Interviewer: What is the target?

Designer: A DUF1257 domain-containing protein, or possibly one domain of it. The site spans a helical face and the strand edges on either side.

Interviewer: The target sequence is MDQNVFMQMMQDDRFEKGFTVDFDDKRLADNYYGVTVPKDQRDVDCTVRIDGKTQVGLVFKEDGKLEIRGDFWGTNMSLKTLSEQLGMLYQAYNFAYQLDAMNFMGQIEQTQDYIELTYTR

The starting design, a 71-residue minibinder, is QAAAAAKAKGEKYPFAVEVEFPPPDLEVLKRLAKIAEIVTVTVRPEKGGSVNKPEIEVNITARNKGEKVKQ

Predicted structure:
Amino acid sequence: MDQNVFMQMMQDDRFEKGFTVDFDDKRLADNYYGVTVPKDQRDVDCTVRIDGKTQVGLVFKEDGKLEIRGDFWGTNMSLKTLSEQLGMLYQAYNFAYQLDAMNFMGQIEQTQDYIELTYTR
Amino acid sequence: QAAAAAKAKGEKYPFAVEVEFPPPDLEVLKRLAKIAEIVTVTVRPEKGGSVNKPEIEVNITARNKGEKVKQ
């Protein structure tokens, strides 16, 4: 996943997200629920806020993989759900960007189960 | 406590998991959109499949150039 595309995707208010991303916050907490997080695991490219908690971080790897790091305890999110939302958002954003470039305009309908673009020119 | 919750969900604590998200396949979209007035793209999670590989459906309503499609 391209980090620049991801940043643009997360800043695009047309898409609803069950979490927020802070690109200026690059370090996870050093202690969470009595467990000390090692320093080498705390340094991230951005942090993810879920239910007001900043317990998850993302690292953009050189091979294009995304490392998801942290703890979902006390939130309504899981690794599975976050990964599904990121996958759907990534595809839908890139399709919308391509349609924007082709002078289409339209609406985005989004639920937990799907993202649907309806675009016309 | 967090370790117990992660273990119950099958997650490691603290966890670091690498996930590859497939690159977008825009070739079909580009071809269909050239003849389309309306494009619908539906993205949903793959049932029973990879959580990072959503299913994508592209549907169009064609433009009436050449008058081969009834509206």
């Amino acid at each position: 996943m391209d980090q620049n595309v991801f940043m643009q995707m997360m800043q695009d208010d047309r898409f609803e997200k069950g979490f927020t991303v802070d690109f200026d916050d690059k370090r996870l907490a050093d202690n969470y629920y009595g467990v000390t997080v090692p320093k080498d695991q705390r340094d991230v490219d951005c942090t993810v806020r879920i239910d007001g908690k900043t317990q998850v971080g993302l690292v953009f790897k050189e091979d294009g993989k995304l490392e998801i790091r942290g703890d979902f305890w006390g939130t309504n999110m899981s690794l599975k759900t976050l990964s599904e939302q990121l996958g759907m958002l990534y595809q839908a954003y890139n399709f919308a960007y391509q349609l924007d470039a082709m002078n289409f305009m339209g609406q985005i309908e989004q639920t937990q189960d799907y993202i649907e673009l309806t675009y016309t020119r | 406590q967090a370790a117990a919750a992660a273990k119950a969900k099958g997650e490691k604590y603290p966890f670091a998991v690498e996930v590859e998200f497939p690159p977008p396949d825009l070739e079909v979209l580009k071809r269909l959109a050239k003849i389309a007035e309306i494009v619908t793209v539906t993205v949903r999670p793959e049932k029973g499949g990879s959580v990072n590989k959503p299913e994508i459906e592209v549907n169009i309503t064609a433009r009436n150039k050449g008058e081969k499609v009834k509206q």

How does it sit?

Designer: Binder strand 1 pairs with target Leu66 and Ile68, and strand 2 with target Ile115 to Tyr119, while helix 2 lies over target Phe95 and Gln98. All structures and binding changes here are computed, reflecting how a model judges each variant's interface, and none is measured. Each design mutates the template, the best binder so far.

Interviewer: What does p.Val17Lys do in strand 1?

Designer: It is predicted to be tolerated. Like valine, lysine pairs through its backbone with target Ile68 and touches Leu79, perhaps using its hydrocarbon stem. The template stays.

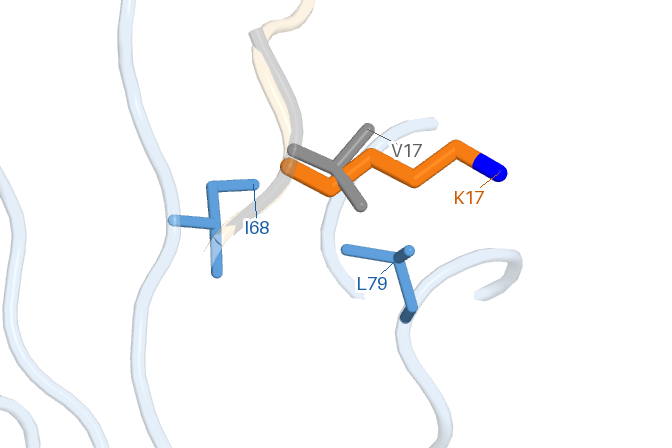
Mutation p.Val17Lys beside target Ile68 and Leu79, with the old side chain gray, the new one orange and target residues blue. These views use one predicted model apiece and draw its polar contacts as dashes; the description keeps to bonds found in a majority of the models.

Interviewer: And p.Ala33Met in helix 2?

Designer: That is predicted to be damaging, so it is dropped. Alanine rests against target Met102 and Phe104; methionine reaches Leu99 but loses Phe104. The space may suit a small residue better.

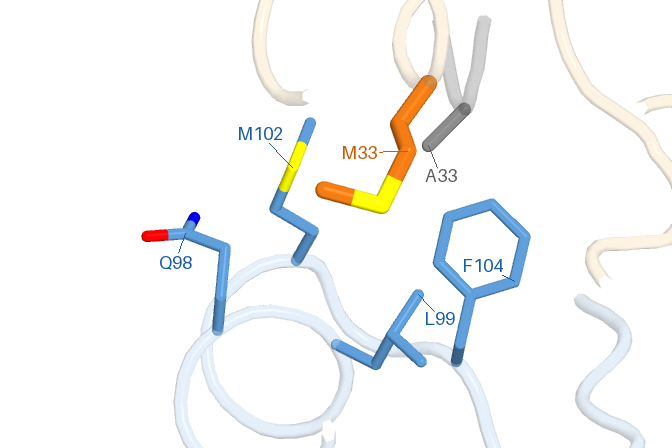
Mutation p.Ala33Met with target Gln98, Leu99, Met102 and Phe104.

Interviewer: What about p.Phe21His, in the loop after strand 1?

Designer: The prediction is severely damaging. Phenylalanine nestles among target Met1, Leu66, Ser83, Leu86 and Gly87, whereas histidine keeps only Met1. This largely hydrophobic pocket probably disfavors the more polar ring, and Phe21 stays.

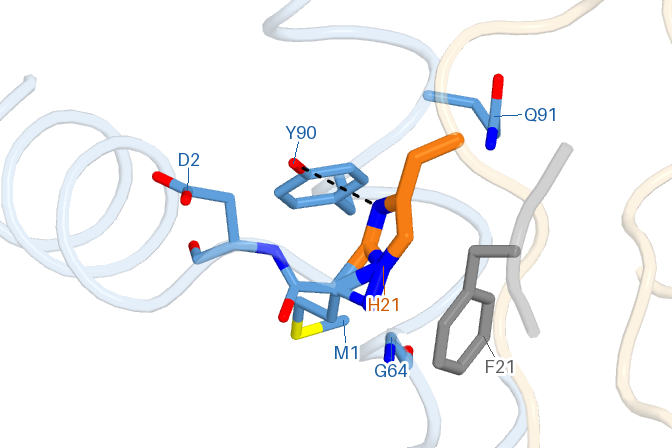
Mutation p.Phe21His near target Met1, Tyr90 and Gln91, with the old binder laid onto the new pose.

Interviewer: How do p.Leu26Phe and p.Lys30Arg fare together in helix 2?

Designer: The pair is predicted to be tolerated and isn't kept. Phenylalanine adds target Asn94 to leucine's contacts with Phe95 and Gln98. Arginine gives up lysine's contact with Gln98 and only grazes Met102.

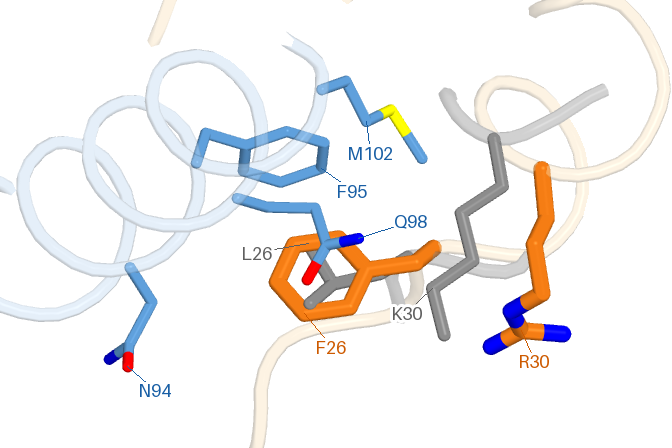
Mutations p.Leu26Phe and p.Lys30Arg with target Asn94, Phe95, Gln98 and Met102.

Interviewer: What of p.Val51Tyr, in the loop between strands 2 and 3?

Designer: It is predicted to be advantageous and enters the template. Valine touches target Lys80 and Glu84. Tyrosine lies against Leu79 and Lys80, and a backbone hydrogen bond links it with Ser83. The broad ring may cover this end of the target helix better, though contacts elsewhere shift too.

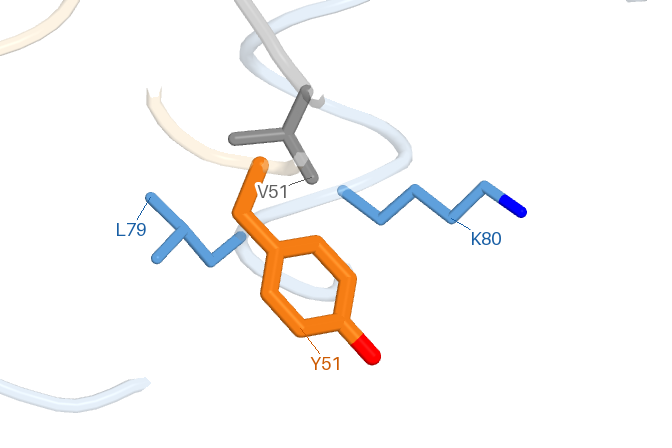
Mutation p.Val51Tyr with target Leu79 and Lys80, the old binder laid onto the new pose.

Interviewer: And p.Leu26Phe with p.Ile56Tyr in strand 3?

Designer: Together they are predicted to be advantageous, and both join the template. Leu26 now touches target Asn94 and Phe95, and phenylalanine adds Gln98. Tyr56 keeps isoleucine's contacts with target Gly87, Met88 and Gln91, and hydrogen-bonds to the backbone of Glu84 and Met88. Fuller coverage of the helix plausibly helps, but neither mutation can be credited alone.

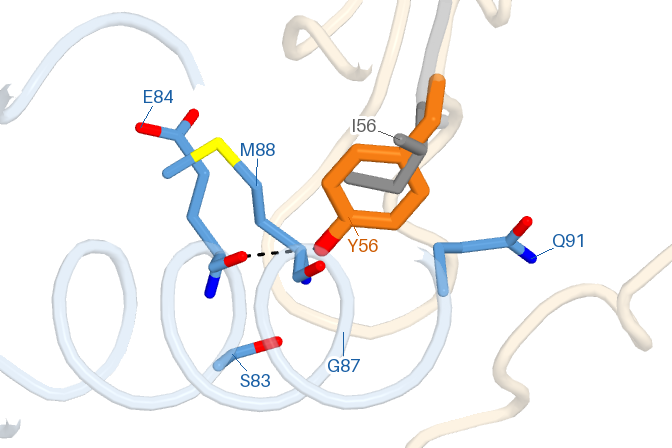
Mutation p.Ile56Tyr with target Glu84, Gly87, Met88 and Gln91.

Interviewer: What happens with p.Leu29Trp in helix 2?

Designer: It is predicted to be severely damaging and is discarded. Leucine fits against target Phe95, Gln98 and Leu99. Tryptophan loses Gln98, and nearby binder Ala33 loses target Phe104, suggesting that the bulky ring disturbs how the helix sits.

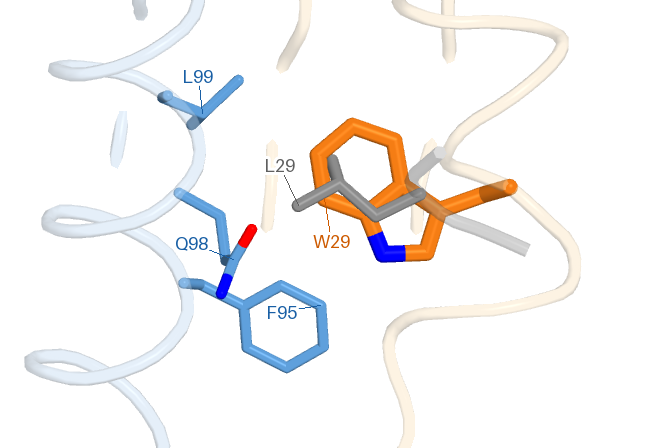
Mutation p.Leu29Trp with target Phe95, Gln98 and Leu99.

Interviewer: And the loop mutation p.Pro22Gln?

Designer: Damaging, according to the prediction, so proline stays. Both residues make a backbone hydrogen bond to target Gln91, so that contact doesn't explain it. Proline's rigidity may position neighboring Phe21, which here loses target Ser83.

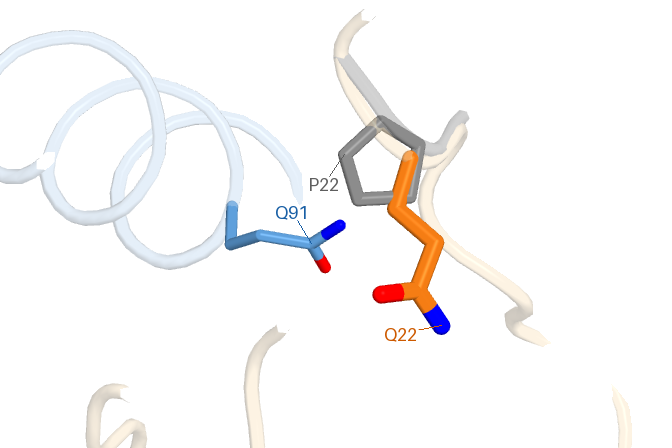
Mutation p.Pro22Gln with target Gln91.

Interviewer: How about p.Pro24Met and p.Ala36Glu, on either side of helix 2?

Designer: They are predicted to be tolerated, leaving the template unchanged. Methionine extends proline's contact with target Asn94 to Tyr90 and Gln91, without a net gain. Glu36 keeps alanine's backbone hydrogen bond to target Arg121.

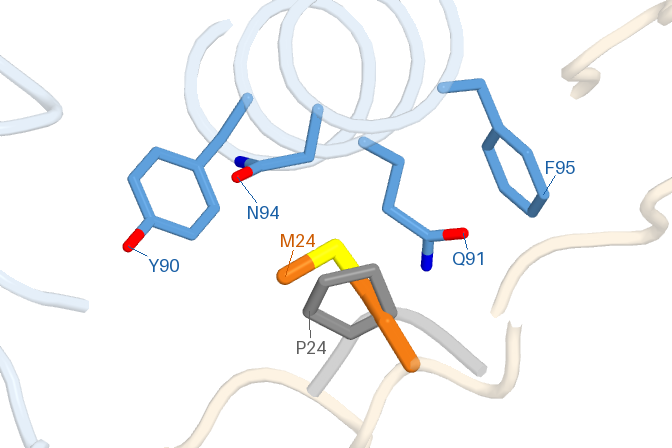
Mutation p.Pro24Met with target Tyr90, Gln91, Asn94 and Phe95.

Interviewer: What does p.Glu37Lys do in strand 2?

Designer: The charge reversal is predicted to be tolerated, and isn't adopted. A hydrogen bond to target Thr120 goes, but backbone pairing with Arg121 remains, so charge seems unimportant here.

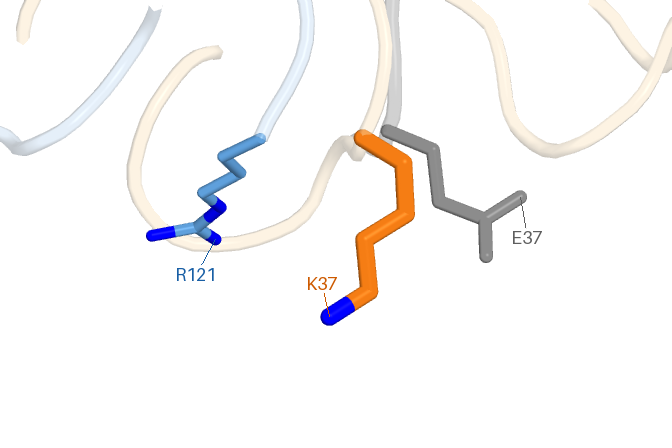
Mutation p.Glu37Lys with target Arg121.

Interviewer: And p.Pro14Gly in the first loop, with p.Glu18Pro in strand 1?

Designer: This design is predicted to be tolerated; the template holds. Pro14 has no steady contact, while glycine forms a backbone hydrogen bond with target Gly70. Pro18 only skims the target strand, giving up glutamate's salt bridge to Lys65 but also its like-charge proximity to Asp63. Those effects may offset each other.

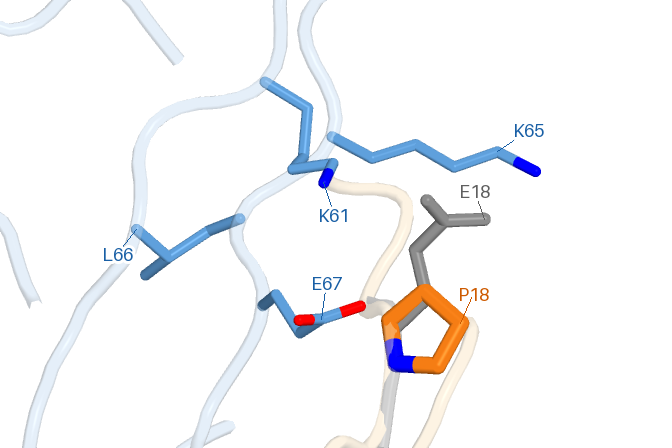
Mutation p.Glu18Pro with target Lys61, Lys65, Leu66 and Glu67.

Interviewer: What about p.Val39Ile in strand 2?

Designer: The prediction has it tolerated, and valine stays. Both branched, hydrophobic side chains meet target Leu99 and Phe104, with the same backbone pairing to Tyr119.

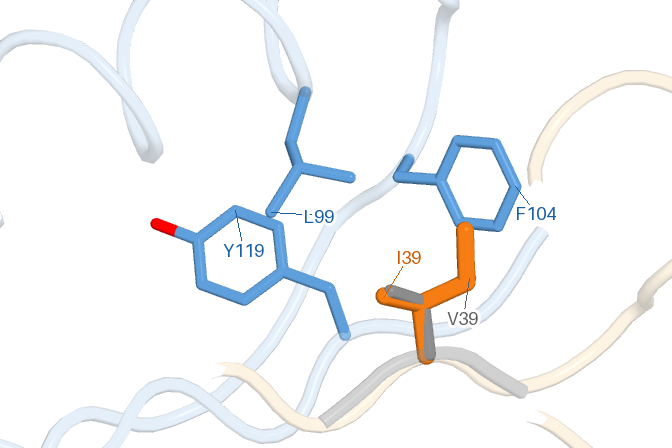
Mutation p.Val39Ile with target Leu99, Phe104 and Tyr119.

Interviewer: And p.Pro14Gly with p.Asn59Glu in strand 3?

Designer: They are predicted to be tolerated and aren't carried forward. Glycine merely brushes target Thr36 and Val37 this time, and neither residue at binder position 59 engages the target steadily.

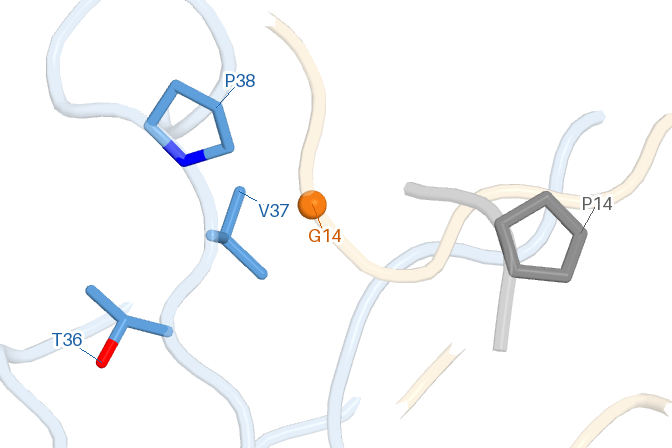
Mutation p.Pro14Gly near target Thr36, Val37 and Pro38, with the old binder laid onto the new pose.

Interviewer: How does p.Ala6Ile in helix 1 fare with p.Tyr56Gln?

Designer: The combination is predicted to be tolerated, so the template stands. Ile6 loses alanine's contact with target Trp73. Gln56 still lies against target Gly87, Met88 and Gln91 but lacks tyrosine's hydrogen bonds, which suggests those bonds are dispensable.

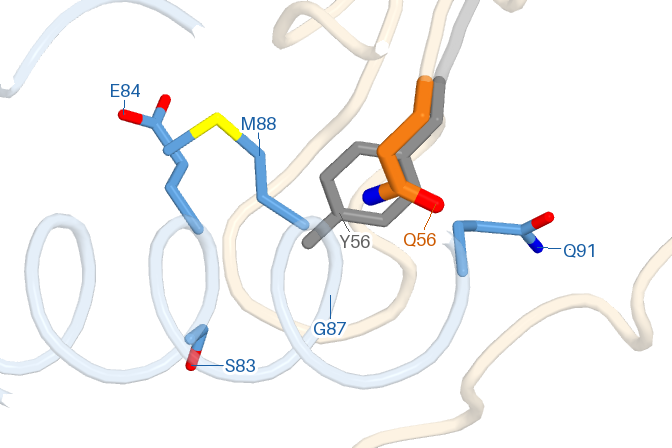
Mutation p.Tyr56Gln with target Glu84, Gly87, Met88 and Gln91.

Interviewer: What of p.Glu18His with p.Val41Pro in strand 2?

Designer: These are predicted to be severely damaging and are dropped. The binder can't be placed reliably, so the new contacts are unknown. In the template, Glu18 forms its salt bridge, while Val41 touches target Phe95 and pairs with Leu117. Proline has no amide hydrogen to donate to such pairing, making Pro41 the likelier cause, though histidine isn't ruled out.

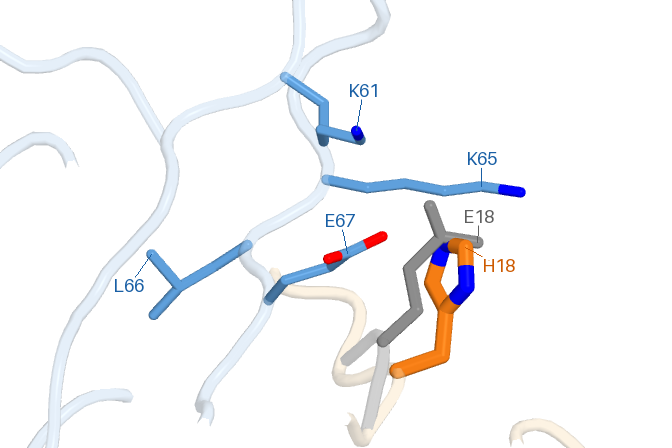
Mutation p.Glu18His with target Lys61, Lys65, Leu66 and Glu67.

Interviewer: And p.Tyr13Asp in the first loop, with p.Glu18Pro?

Designer: Tolerated is the prediction, and neither is kept. Binder position 13 has no steady contact before or after. Pro18 again gives up the salt bridge to target Lys65, which therefore looks optional.

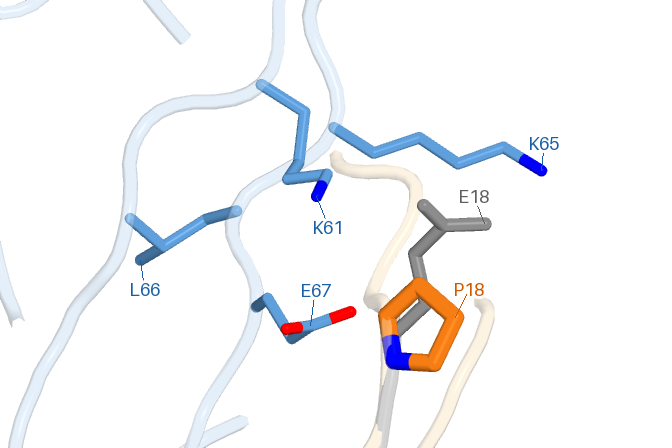
Mutation p.Glu18Pro with target Lys61, Lys65, Leu66 and Glu67.

Interviewer: What about the loop mutations p.Phe15Tyr and p.Ala36Arg?

Designer: They are predicted to be tolerated, with no change of template. Tyr15 loses phenylalanine's packing against target Val37, Gln41, Arg69 and Gly70 but retains the backbone bond to Gly70. Arg36, like alanine and glutamate, bonds through the backbone to target Arg121, which presumably explains that position's flexibility.

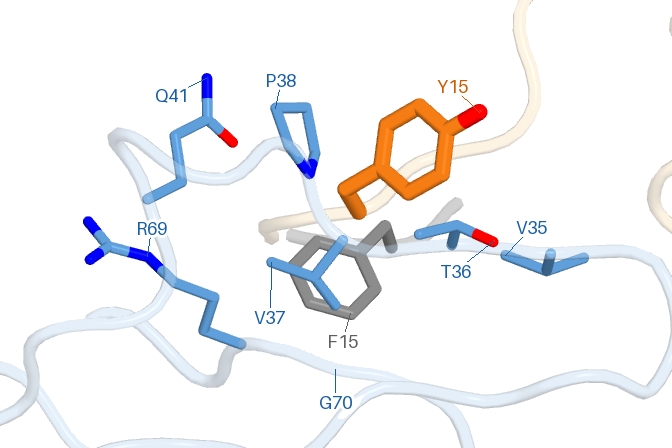
Mutation p.Phe15Tyr with target Val37, Gln41, Arg69 and Gly70.

Interviewer: And p.Glu37Gln?

Designer: Removing the charge is predicted to be tolerated, and glutamate stays. The hydrogen bonds to target Thr120 and Arg121 both persist, as expected for bonds involving the backbone.

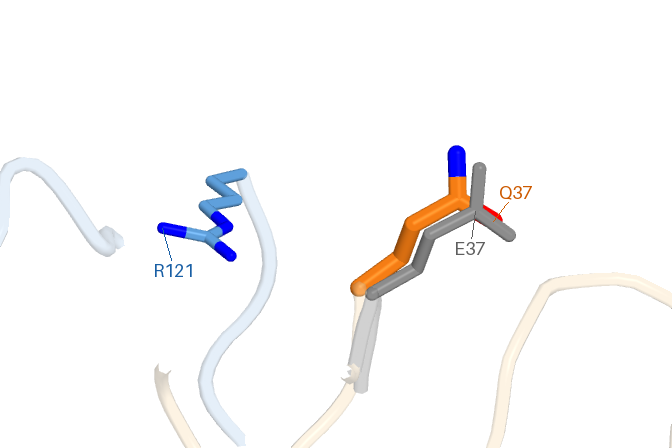
Mutation p.Glu37Gln with target Arg121.

Interviewer: What does p.Pro24Thr do?

Designer: It is predicted to be tolerated and isn't adopted. Threonine trades proline's contact with target Asn94 for Gln91 and Phe95, apparently an even exchange.

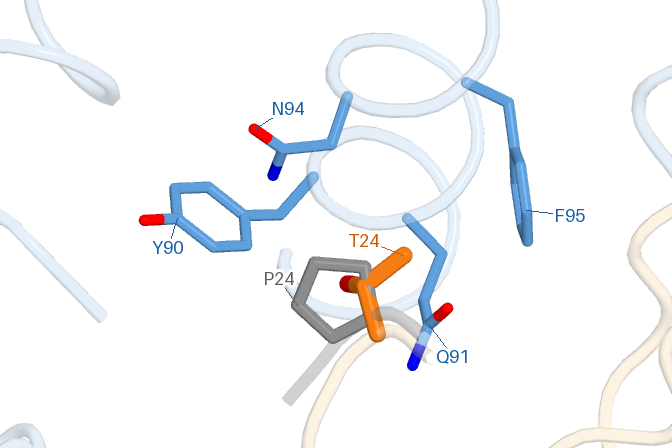
Mutation p.Pro24Thr with target Tyr90, Gln91, Asn94 and Phe95.

Interviewer: Which design is best overall?

Designer: The template carrying p.Leu26Phe, p.Val51Tyr and p.Ile56Tyr. Its interface is confidently modelled and predicted to improve on the start. Its sequence is QAAAAAKAKGEKYPFAVEVEFPPPDFEVLKRLAKIAEIVTVTVRPEKGGSYNKPEYEVNITARNKGEKVKQ

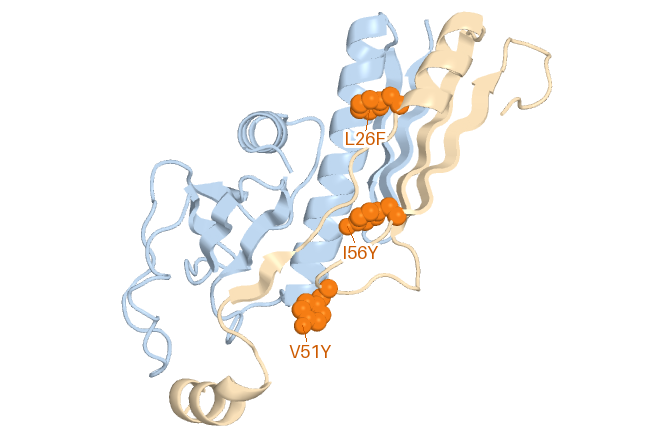
The final complex, with the target pale blue, the binder pale orange and side chains that differ from the start as orange spheres.

Interviewer: What does this target want from a binder?

Designer: The predictions favor backbone pairing along both target strand edges, with close hydrophobic packing between them. On the binder, that means phenylalanine at 21 for the pocket around target Leu66 and Leu86, proline at 22, leucine at 29, a small residue at 33, and valine or isoleucine at 39. They also favor tyrosine at 51, and Phe26 together with Tyr56, although glutamine can serve at 56. Binder positions 24, 36 and 37 accept varied side chains, and the charge changes at 17, 36 and 37 bring no predicted gain. The things to avoid are a more polar ring at 21, a flexible replacement for Pro22, extra bulk at 29 or 33, and probably proline at 41, where the backbone pairs with the target.